The target is ribonuclease P protein component 4.

Target sequence: MLSKKEIAKKRIEKLFELAEEELRKGNLERTKRYIYLARKIGMKCQYTLPRELKRKFCKKCNMLLIPGISCEVRLNKKTKTINIKCFNCNYIKRYPYGKQDRGEFNKTRRKIEK

Starting binder sequence: GKELVEEAKKVLENFSEDKEESHNKLDKILEGAEKYGDPKLYKELYEVVKEMYEKYKSKDLKNILILFFYMIDLYQ

Predicted starting complex, target first:
């Protein structure tokens, strides 16, 4: 018998999968609706979204963030930050970069160039 | 609530997975349902979409069923 948090995790993962399918089809509003519900499930079930999922959506407009499709990822050498700009609402999330963050940036850059 | 269910039935009678208009009408129904936050309304809409899914076997309808099922469970 799965716990409430295990159920929430599975449902959140499914909703992110559905959101990606819709975003790649260009269905922006449905994408945001799936992300919105995933966040509500996490709050209601007291399941904290892992860092990997938190970085995959815009906290302002609920858009799923896929570099080259719905967001732009840039290194700002002057401020030493990774800047993620949401194309849906133009919000820019900034976080400082280090060894771990450089690895994530390199993965994102390879996706864009392919 | 009951008017939104009747509108959903009309949309789904003429549903076409390939038509943008069908998807836009479904999105407006989902937006309307979300505005009320009523689990009883979600259950009624779920049954409408379930009947249409059994008829058309559309992937989009299946995904909307998943959405309504999660909404029903969340708000109970």
């Amino acid at each position: 018998m799965l716990s409430k948090k295990e159920i929430a995790k599975k449902r959140i993962e499914k909703l992110f999968e559905l959101a990606e399918e819709e975003l790649r089809k260009g269905n922006l509003e449905r994408t945001k609706r799936y992300i919105y519900l995933a966040r509500k499930i996490g709050m209601k079930c007291q399941y904290t979204l892992p860092r990997e999922l938190k970085r995959k959506f815009c906290k302002k407009c609920n858009m799923l963030l896929i570099p080259g499709i719905s967001c732009e990822v840039r290194l700002n050498k002057k401020t030493k930050t990774i800047n993620i700009k949401c194309f849906n609402c133009n919000y820019i999330k900034r976080y400082p970069y280090g060894k771990q963050d450089r690895g994530e940036f390199n993965k994102t850059r390879r996706k864009i160039e392919k | 609530g009951k008017e939104l269910v009747e509108e959903a039935k009309k949309v789904l009678e003429n549903f076409s997975e390939d038509k943008e208009e069908s998807h836009n009408k479904l999105d407006k129904i989902l937006e309307g349902a979300e505005k009320y936050g009523d689990p009883k309304l979600y259950k009624e809409l779920y049954e409408v979409v379930k009947e249409m899914y059994e008829k058309y076997k559309s992937k989009d309808l299946k995904n909307i069923l998943i959405l309504f099922f999660y909404m029903i469970d969340l708000y109970q």

Every structure and outcome here comes from computational prediction, and none from an experiment.

## Design 1

Is the binder with Asp73→Glu better, worse or tied? It is predicted to be far worse, so the starting design remains the incumbent. Asp73, on binder helix 4, lies against target Arg11 and forms a salt bridge with it. With glutamate, the binder cannot be placed confidently. The charge is the same, which suggests that side-chain length matters here.

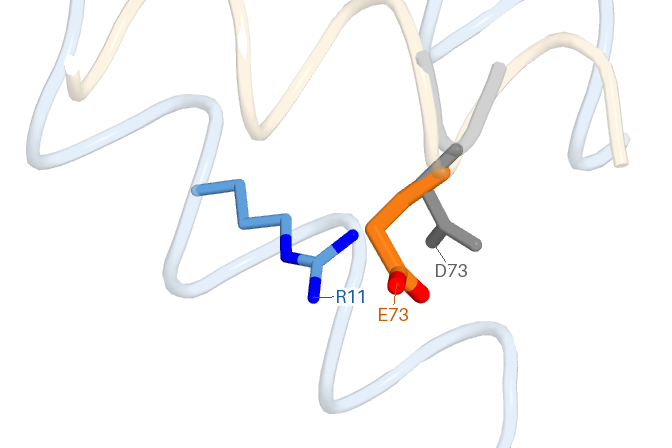
Asp73→Glu beside target Arg11, with the old side chain gray, the new one orange and the target's residues blue. In every panel, a dashed line is a polar contact in that particular model; the text follows the consensus of the predictions, so the two can differ.

## Design 2

Is Asn24→Asp + Asp27→Leu + Leu30→Asp likely to make the binder stickier? Yes, it is predicted to be far stickier, and becomes the incumbent.

Along binder helix 2, position 24 goes from having no steady partner to a salt bridge with target Arg30, while position 27 trades its bridge to that arginine for packing. Asp30 pairs with target Arg33, which leucine only grazed. Binder Glu20 and His23 also gain contacts with Arg30. Arginine offers both a charged tip and a hydrocarbon stem, so mixing acids with leucine plausibly suits it, though the credit belongs to the mutations jointly.

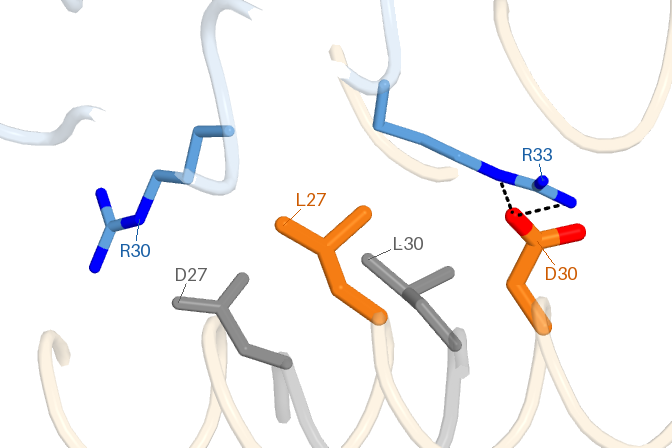
Asp27→Leu and Leu30→Asp with target Arg30 and Arg33.

## Design 3

What does Leu74→Phe do to binding? Predicted binding is essentially unaltered, and the incumbent keeps leucine. On helix 4, either residue rests against target Lys40, Ile41 and Lys44, with a backbone hydrogen bond to Lys44. This patch apparently accepts an aromatic ring without rewarding it.

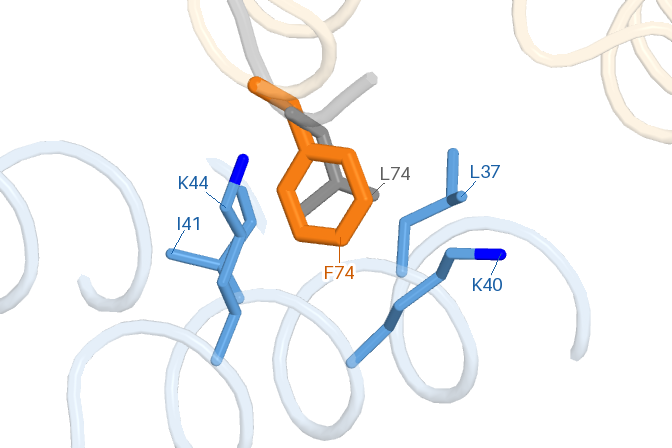
Leu74→Phe among target Leu37, Lys40, Ile41 and Lys44.

## Design 4

Where does Glu34→Tyr + Tyr70→Trp + Leu74→Glu rank against the incumbent? Far lower in the prediction, with no reliable bound arrangement. Glu34, on helix 2, normally bridges to target Arg33 and Lys40 and hydrogen-bonds to Tyr36. On helix 4, Tyr70 lies across target Arg11, Leu15, Leu37 and Ile41, and Leu74 covers the neighbouring patch. Lost charge pairing and disturbed packing could both contribute.

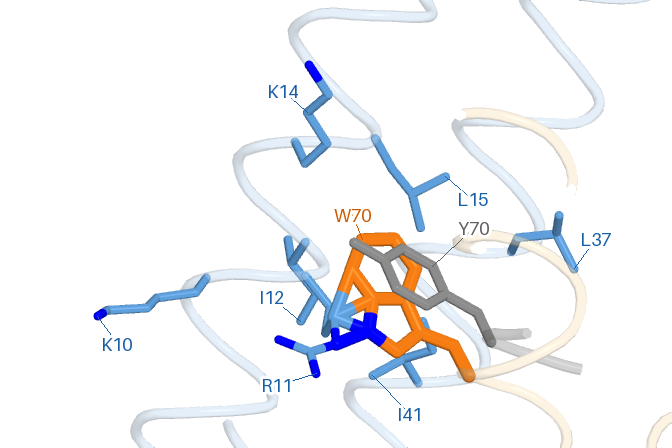
Tyr70→Trp with target Lys10, Arg11, Ile12, Lys14, Leu15, Leu37 and Ile41.

## Design 5

Should we expect a tighter hold from Leu27→Asn? No, the predicted hold is much weaker. Asparagine hydrogen-bonds to target Arg30 where leucine packed against it, but the binder shifts, and its Glu20 and Asp24 lose their salt bridges to that arginine. Leucine may help position Arg30 for those acids.

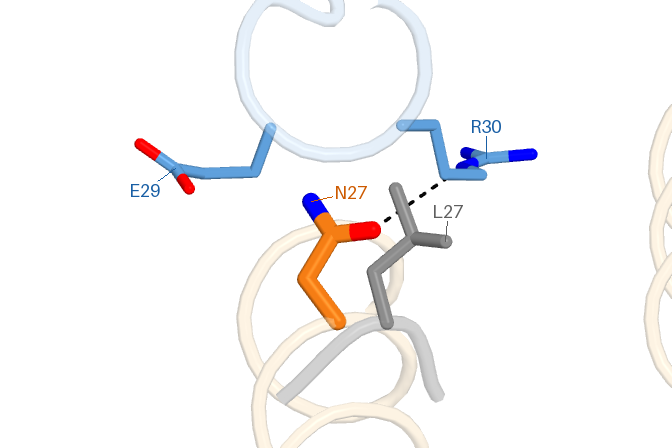
Leu27→Asn near target Glu29 and Arg30, with the old binder overlaid on the new pose.

## Design 6

How does binding respond to Glu34→Trp? Computed binding is greatly reduced. The glutamate's links to target Arg33, Tyr36 and Lys40 give way to a different docking arrangement, with tryptophan against target Lys40, Ile41 and Lys44. An acid between basic side chains probably helps orient the binder in a way a neutral ring cannot.

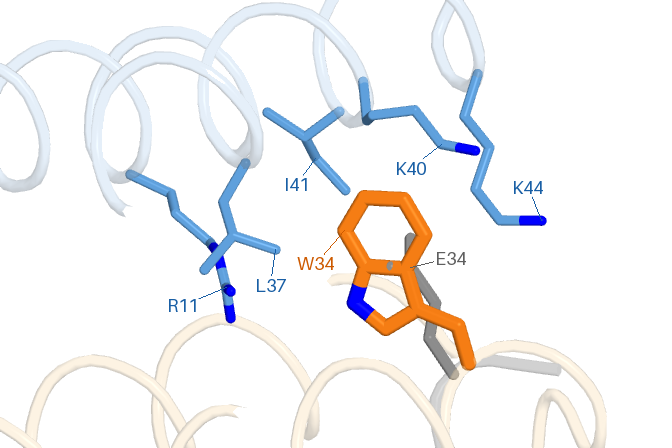
Glu34→Trp with target Arg11, Leu37, Lys40, Ile41 and Lys44, the old binder overlaid on the new pose.

## Design 7

Does Leu27→Lys win, lose or tie? It loses heavily in the prediction, which finds no dependable placement for the binder. Leucine's packing partner is target Arg30, so lysine would bring positive charge next to positive charge. Repulsion is a reasonable inference, although the asparagine result suggests that losing leucine is costly in itself.

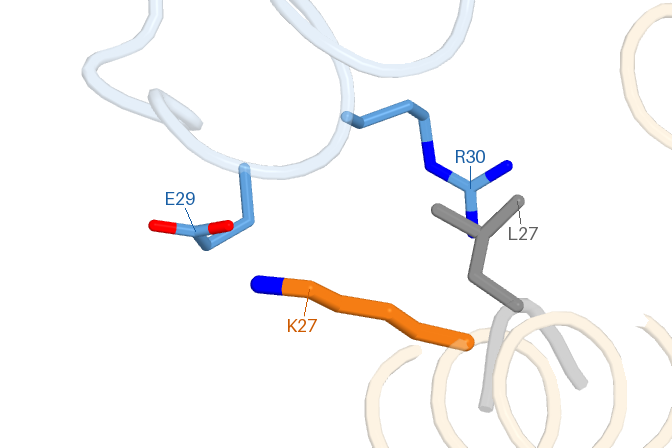
Leu27→Lys beside target Glu29 and Arg30.

## Design 8

Is Leu74→Ile likely to make a stickier binder? No, it is predicted to be far less sticky. Yet isoleucine keeps the packing against target Lys40, Ile41 and Lys44, as well as the backbone hydrogen bond. The contacts do not explain this loss.

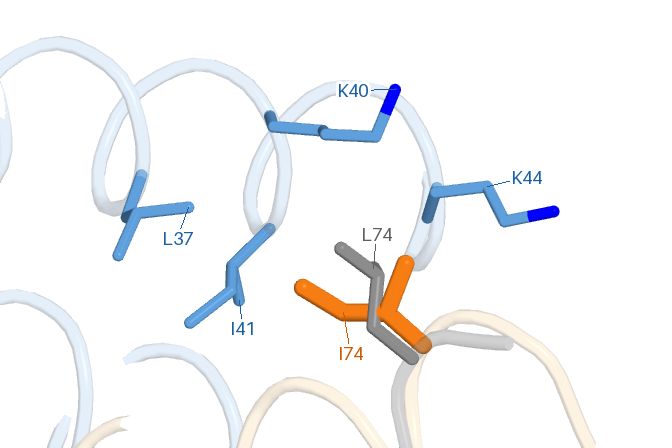
Leu74→Ile among target Leu37, Lys40, Ile41 and Lys44.

## Design 9

What follows from Tyr70→Trp alone? Predicted binding is reduced. The larger ring still meets target Arg11 and Leu15, but leaves Leu37 and Ile41 for Lys14. Binder Leu74 and Tyr75 also lose contact with target Lys40. Despite some new contacts elsewhere, tryptophan seems to fit this hydrophobic patch less well than tyrosine.

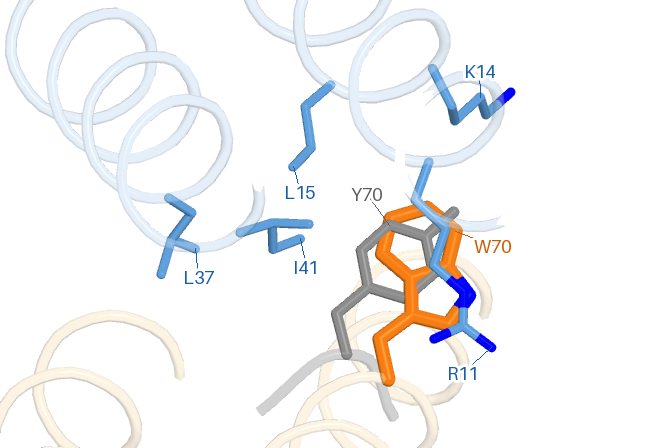
Tyr70→Trp with target Arg11, Lys14, Leu15, Leu37 and Ile41.

## Design 10

Is Asp30→Leu + Leu67→Glu + Phe69→Glu better, worse or level? Worse, by prediction. Binder position 30 exchanges its salt bridge to target Arg33 for packing. On helix 4, Glu67 takes up that bridge, keeps leucine's contact with target Tyr34 and adds Leu37. Binder Glu69 pairs with target Arg11, which phenylalanine hardly reached. These pairs may not repay the loss of Asp30, but the effects cannot be separated.

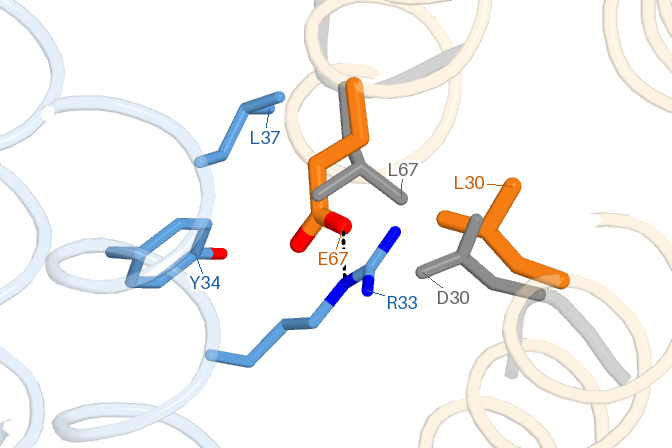
Leu67→Glu and Asp30→Leu with target Arg33, Tyr34 and Leu37.

## Design 11

Would His23→Thr + Asp30→Trp + Asn63→Leu tighten the grip? No, the modelled grip is far weaker and the binder's position becomes uncertain. In the incumbent, His23 on helix 2 packs and hydrogen-bonds with target Arg30, and binder Asp30 pairs with target Arg33. Asn63, on helix 4, only brushes target Leu18 and Tyr34. Depriving the arginines of partners is a plausible cause, though Leu63 could contribute.

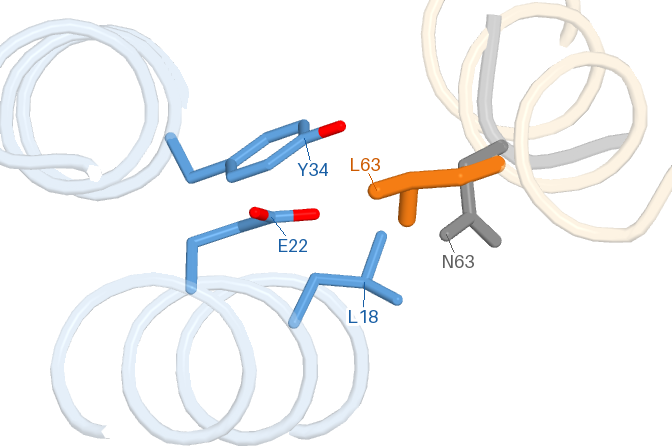
Asn63→Leu near target Leu18, Glu22 and Tyr34, with the variant superimposed on the earlier design's pose.

## Design 12

How would you sum up Glu34→Leu + Asn63→Ser + Tyr70→Phe? Predicted binding falls sharply, and no convincing complex emerges. The binder gives up the acid that engages target Arg33 and Lys40, shortens the lightly engaged residue 63 and removes the hydroxyl from its ring at 70. The result agrees with the other replacements of Glu34, but cannot tell us whether that hydroxyl matters.

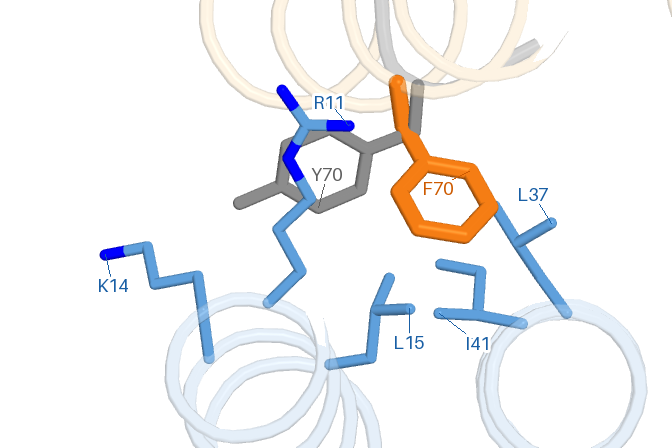
Tyr70→Phe with target Arg11, Lys14, Leu15, Leu37 and Ile41, the variant superimposed on the earlier design's pose.

## Design 13

Does Asp24→Phe + Asn63→Asp + Ile66→Val beat, match or trail the incumbent? It trails far behind in the prediction, with the docking unresolved. Phenylalanine cannot replace Asp24's salt bridge to target Arg30. The original helix 4 residues make only glancing contact, Asn63 with target Leu18 and Tyr34, and Ile66 with target Lys14. Which mutation does the damage remains unclear.

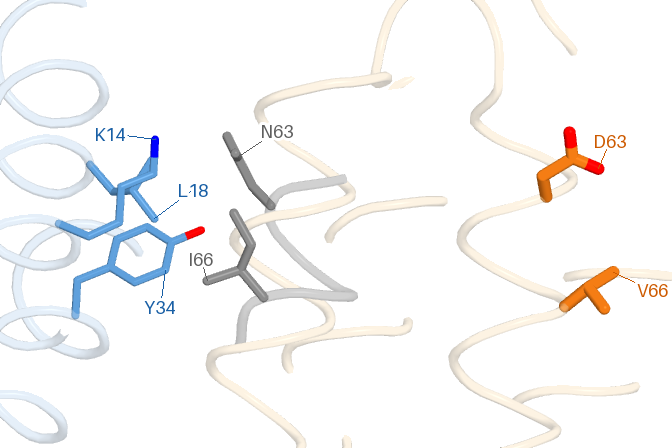
Asn63→Asp and Ile66→Val near target Lys14, Leu18 and Tyr34, with the variant superimposed on the earlier design's pose.

## Design 14

Will Leu74→Arg help the binder stick? No, it is expected to stick far less well, and has no trustworthy bound position. Leucine nestles against target Ile41 and the flanking Lys40 and Lys44. Arginine would put a positive charge among those lysines, which probably repel it.

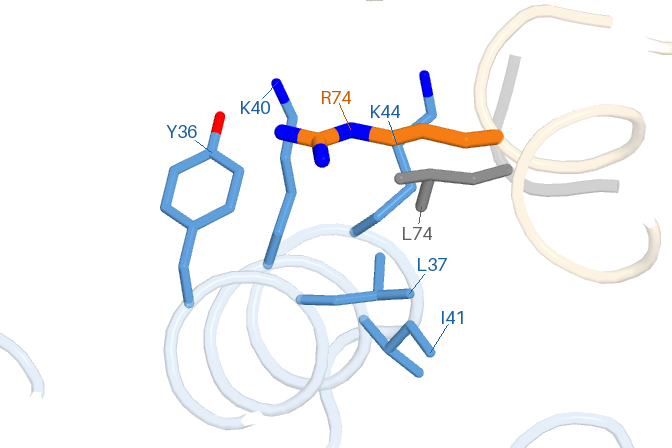
Leu74→Arg with target Tyr36, Leu37, Lys40, Ile41 and Lys44, the variant superimposed on the earlier design's pose.

## Design 15

What is the consequence of Asp73→Pro? Predicted binding drops steeply, and the complex cannot be modelled with confidence. Proline removes the acid that packs and pairs with target Arg11. It can also strain a helix, but the likelier problem is that Arg11 is left without an acidic partner.

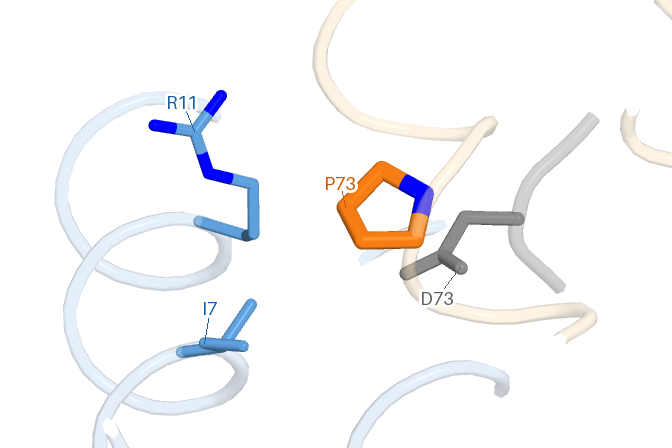
Asp73→Pro beside target Ile7 and Arg11.

## Design 16

Would you call Phe69→Asp better, worse or a tie? The prediction says far worse. Like phenylalanine, the short aspartate scarcely reaches target Arg11, so it adds charge without a salt bridge. Elsewhere, binder Glu20 loses its bridge to target Arg30. These modest changes do not readily explain so large a drop.

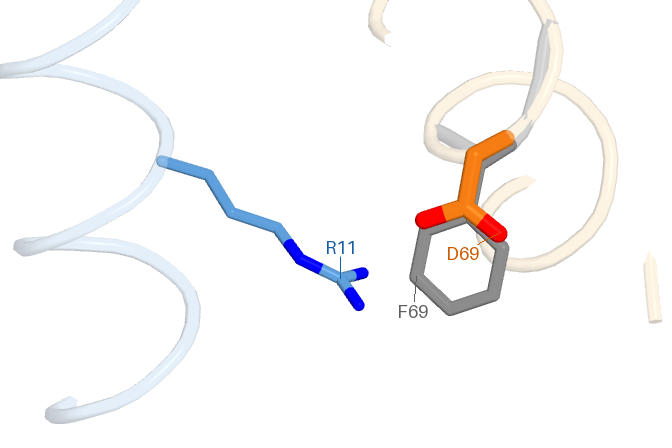
Phe69→Asp beside target Arg11.

## Design 17

Is Leu67→Gln likely to strengthen binding? Yes, predicted binding improves, and this design becomes the incumbent. Glutamine keeps leucine's contact with target Tyr34 and extends to Leu37. Binder His23 gains a backbone hydrogen bond to target Arg30, while binder Leu27 and Asn63 settle against target Glu29 and Leu18, respectively. Meanwhile, binder Glu20 and Asp24 lose their bridges to Arg30. A longer, neutral side chain may suit this partly polar surface, though the gain could come from the wider readjustment.

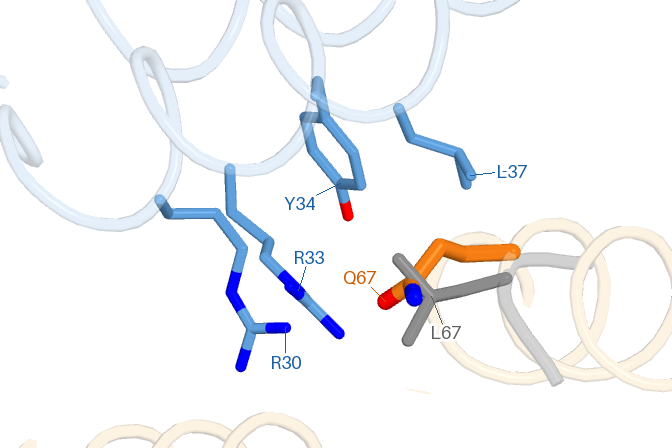
Leu67→Gln with target Arg30, Arg33, Tyr34 and Leu37.

## Design 18

What happens to binding with Phe69→Glu + Asp73→Pro + Tyr75→Leu? It is predicted to be about the same, so the incumbent stays. Pro73 only skims target Arg11, but Glu69, a helical turn away, moves from phenylalanine's marginal contact to a salt bridge with it. Leu75 lacks tyrosine's hydrogen bond to target Lys40. Binder Glu20 and Asp24 regain their bridges to target Arg30, and binder Asp60 loses its bridge to target Lys25.

Glu69 may be standing in for Asp73, which would explain why proline is tolerated here. However, Gln67 and Leu75 also differ from the earlier proline design.

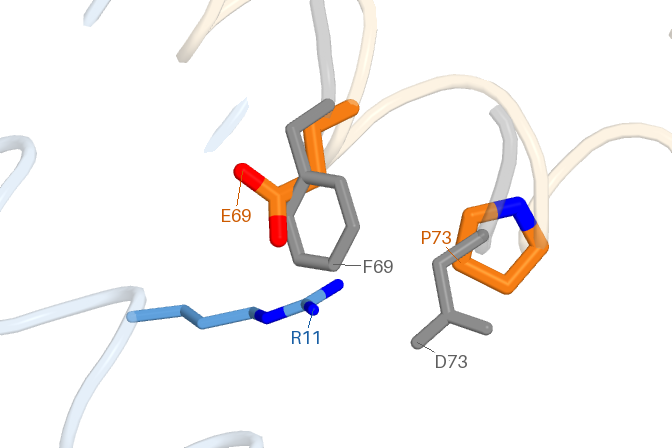
Asp73→Pro and Phe69→Glu beside target Arg11.

## What this target wants

The best design overall is design 17, carrying Asn24→Asp + Asp27→Leu + Leu30→Asp + Leu67→Gln. It is predicted to bind far better than the start, through a confidently modelled interface.

Final binder sequence: GKELVEEAKKVLENFSEDKEESHDKLLKIDEGAEKYGDPKLYKELYEVVKEMYEKYKSKDLKNILIQFFYMIDLYQ

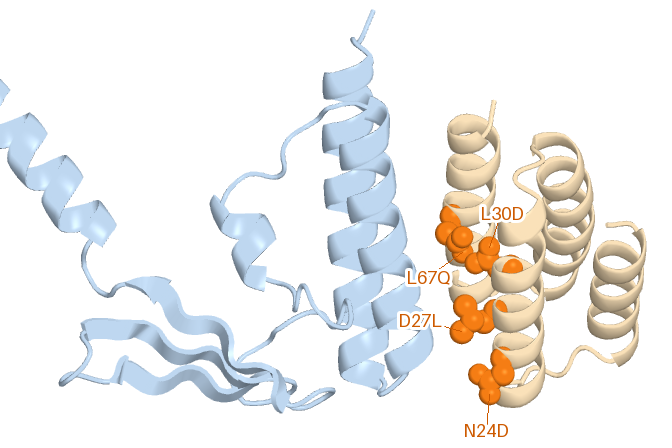
The whole final complex, with the target pale blue, the binder pale orange and the side chains that differ from the start as orange spheres.

The predictions favor a binder that meets this largely basic surface with well-placed acids and closely fitted packing. On helix 2, that means leucine at 27 against target Arg30, aspartate at 30 for target Arg33, and glutamate at 34 between target Arg33 and Lys40. Asp30 is only ever changed alongside other residues, so its case is less certain. The same holds for Asp24, whose salt bridge is absent from the final complex.

On helix 4, they favor glutamine at 67 against target Tyr34 and Leu37, tyrosine at 70 over target Leu15 and Ile41, and leucine or phenylalanine at 74. Target Arg11 appears to need an acid that reaches it properly, either aspartate at 73 or perhaps glutamate at 69.

They disfavor positive charge at binder positions 27 and 74, asparagine at 27, aspartate at 69 and removal of the acid at 34. Even conservative swaps need caution, since Asp73→Glu, Leu74→Ile and Tyr70→Trp all preserve the class of side chain and still lower predicted binding.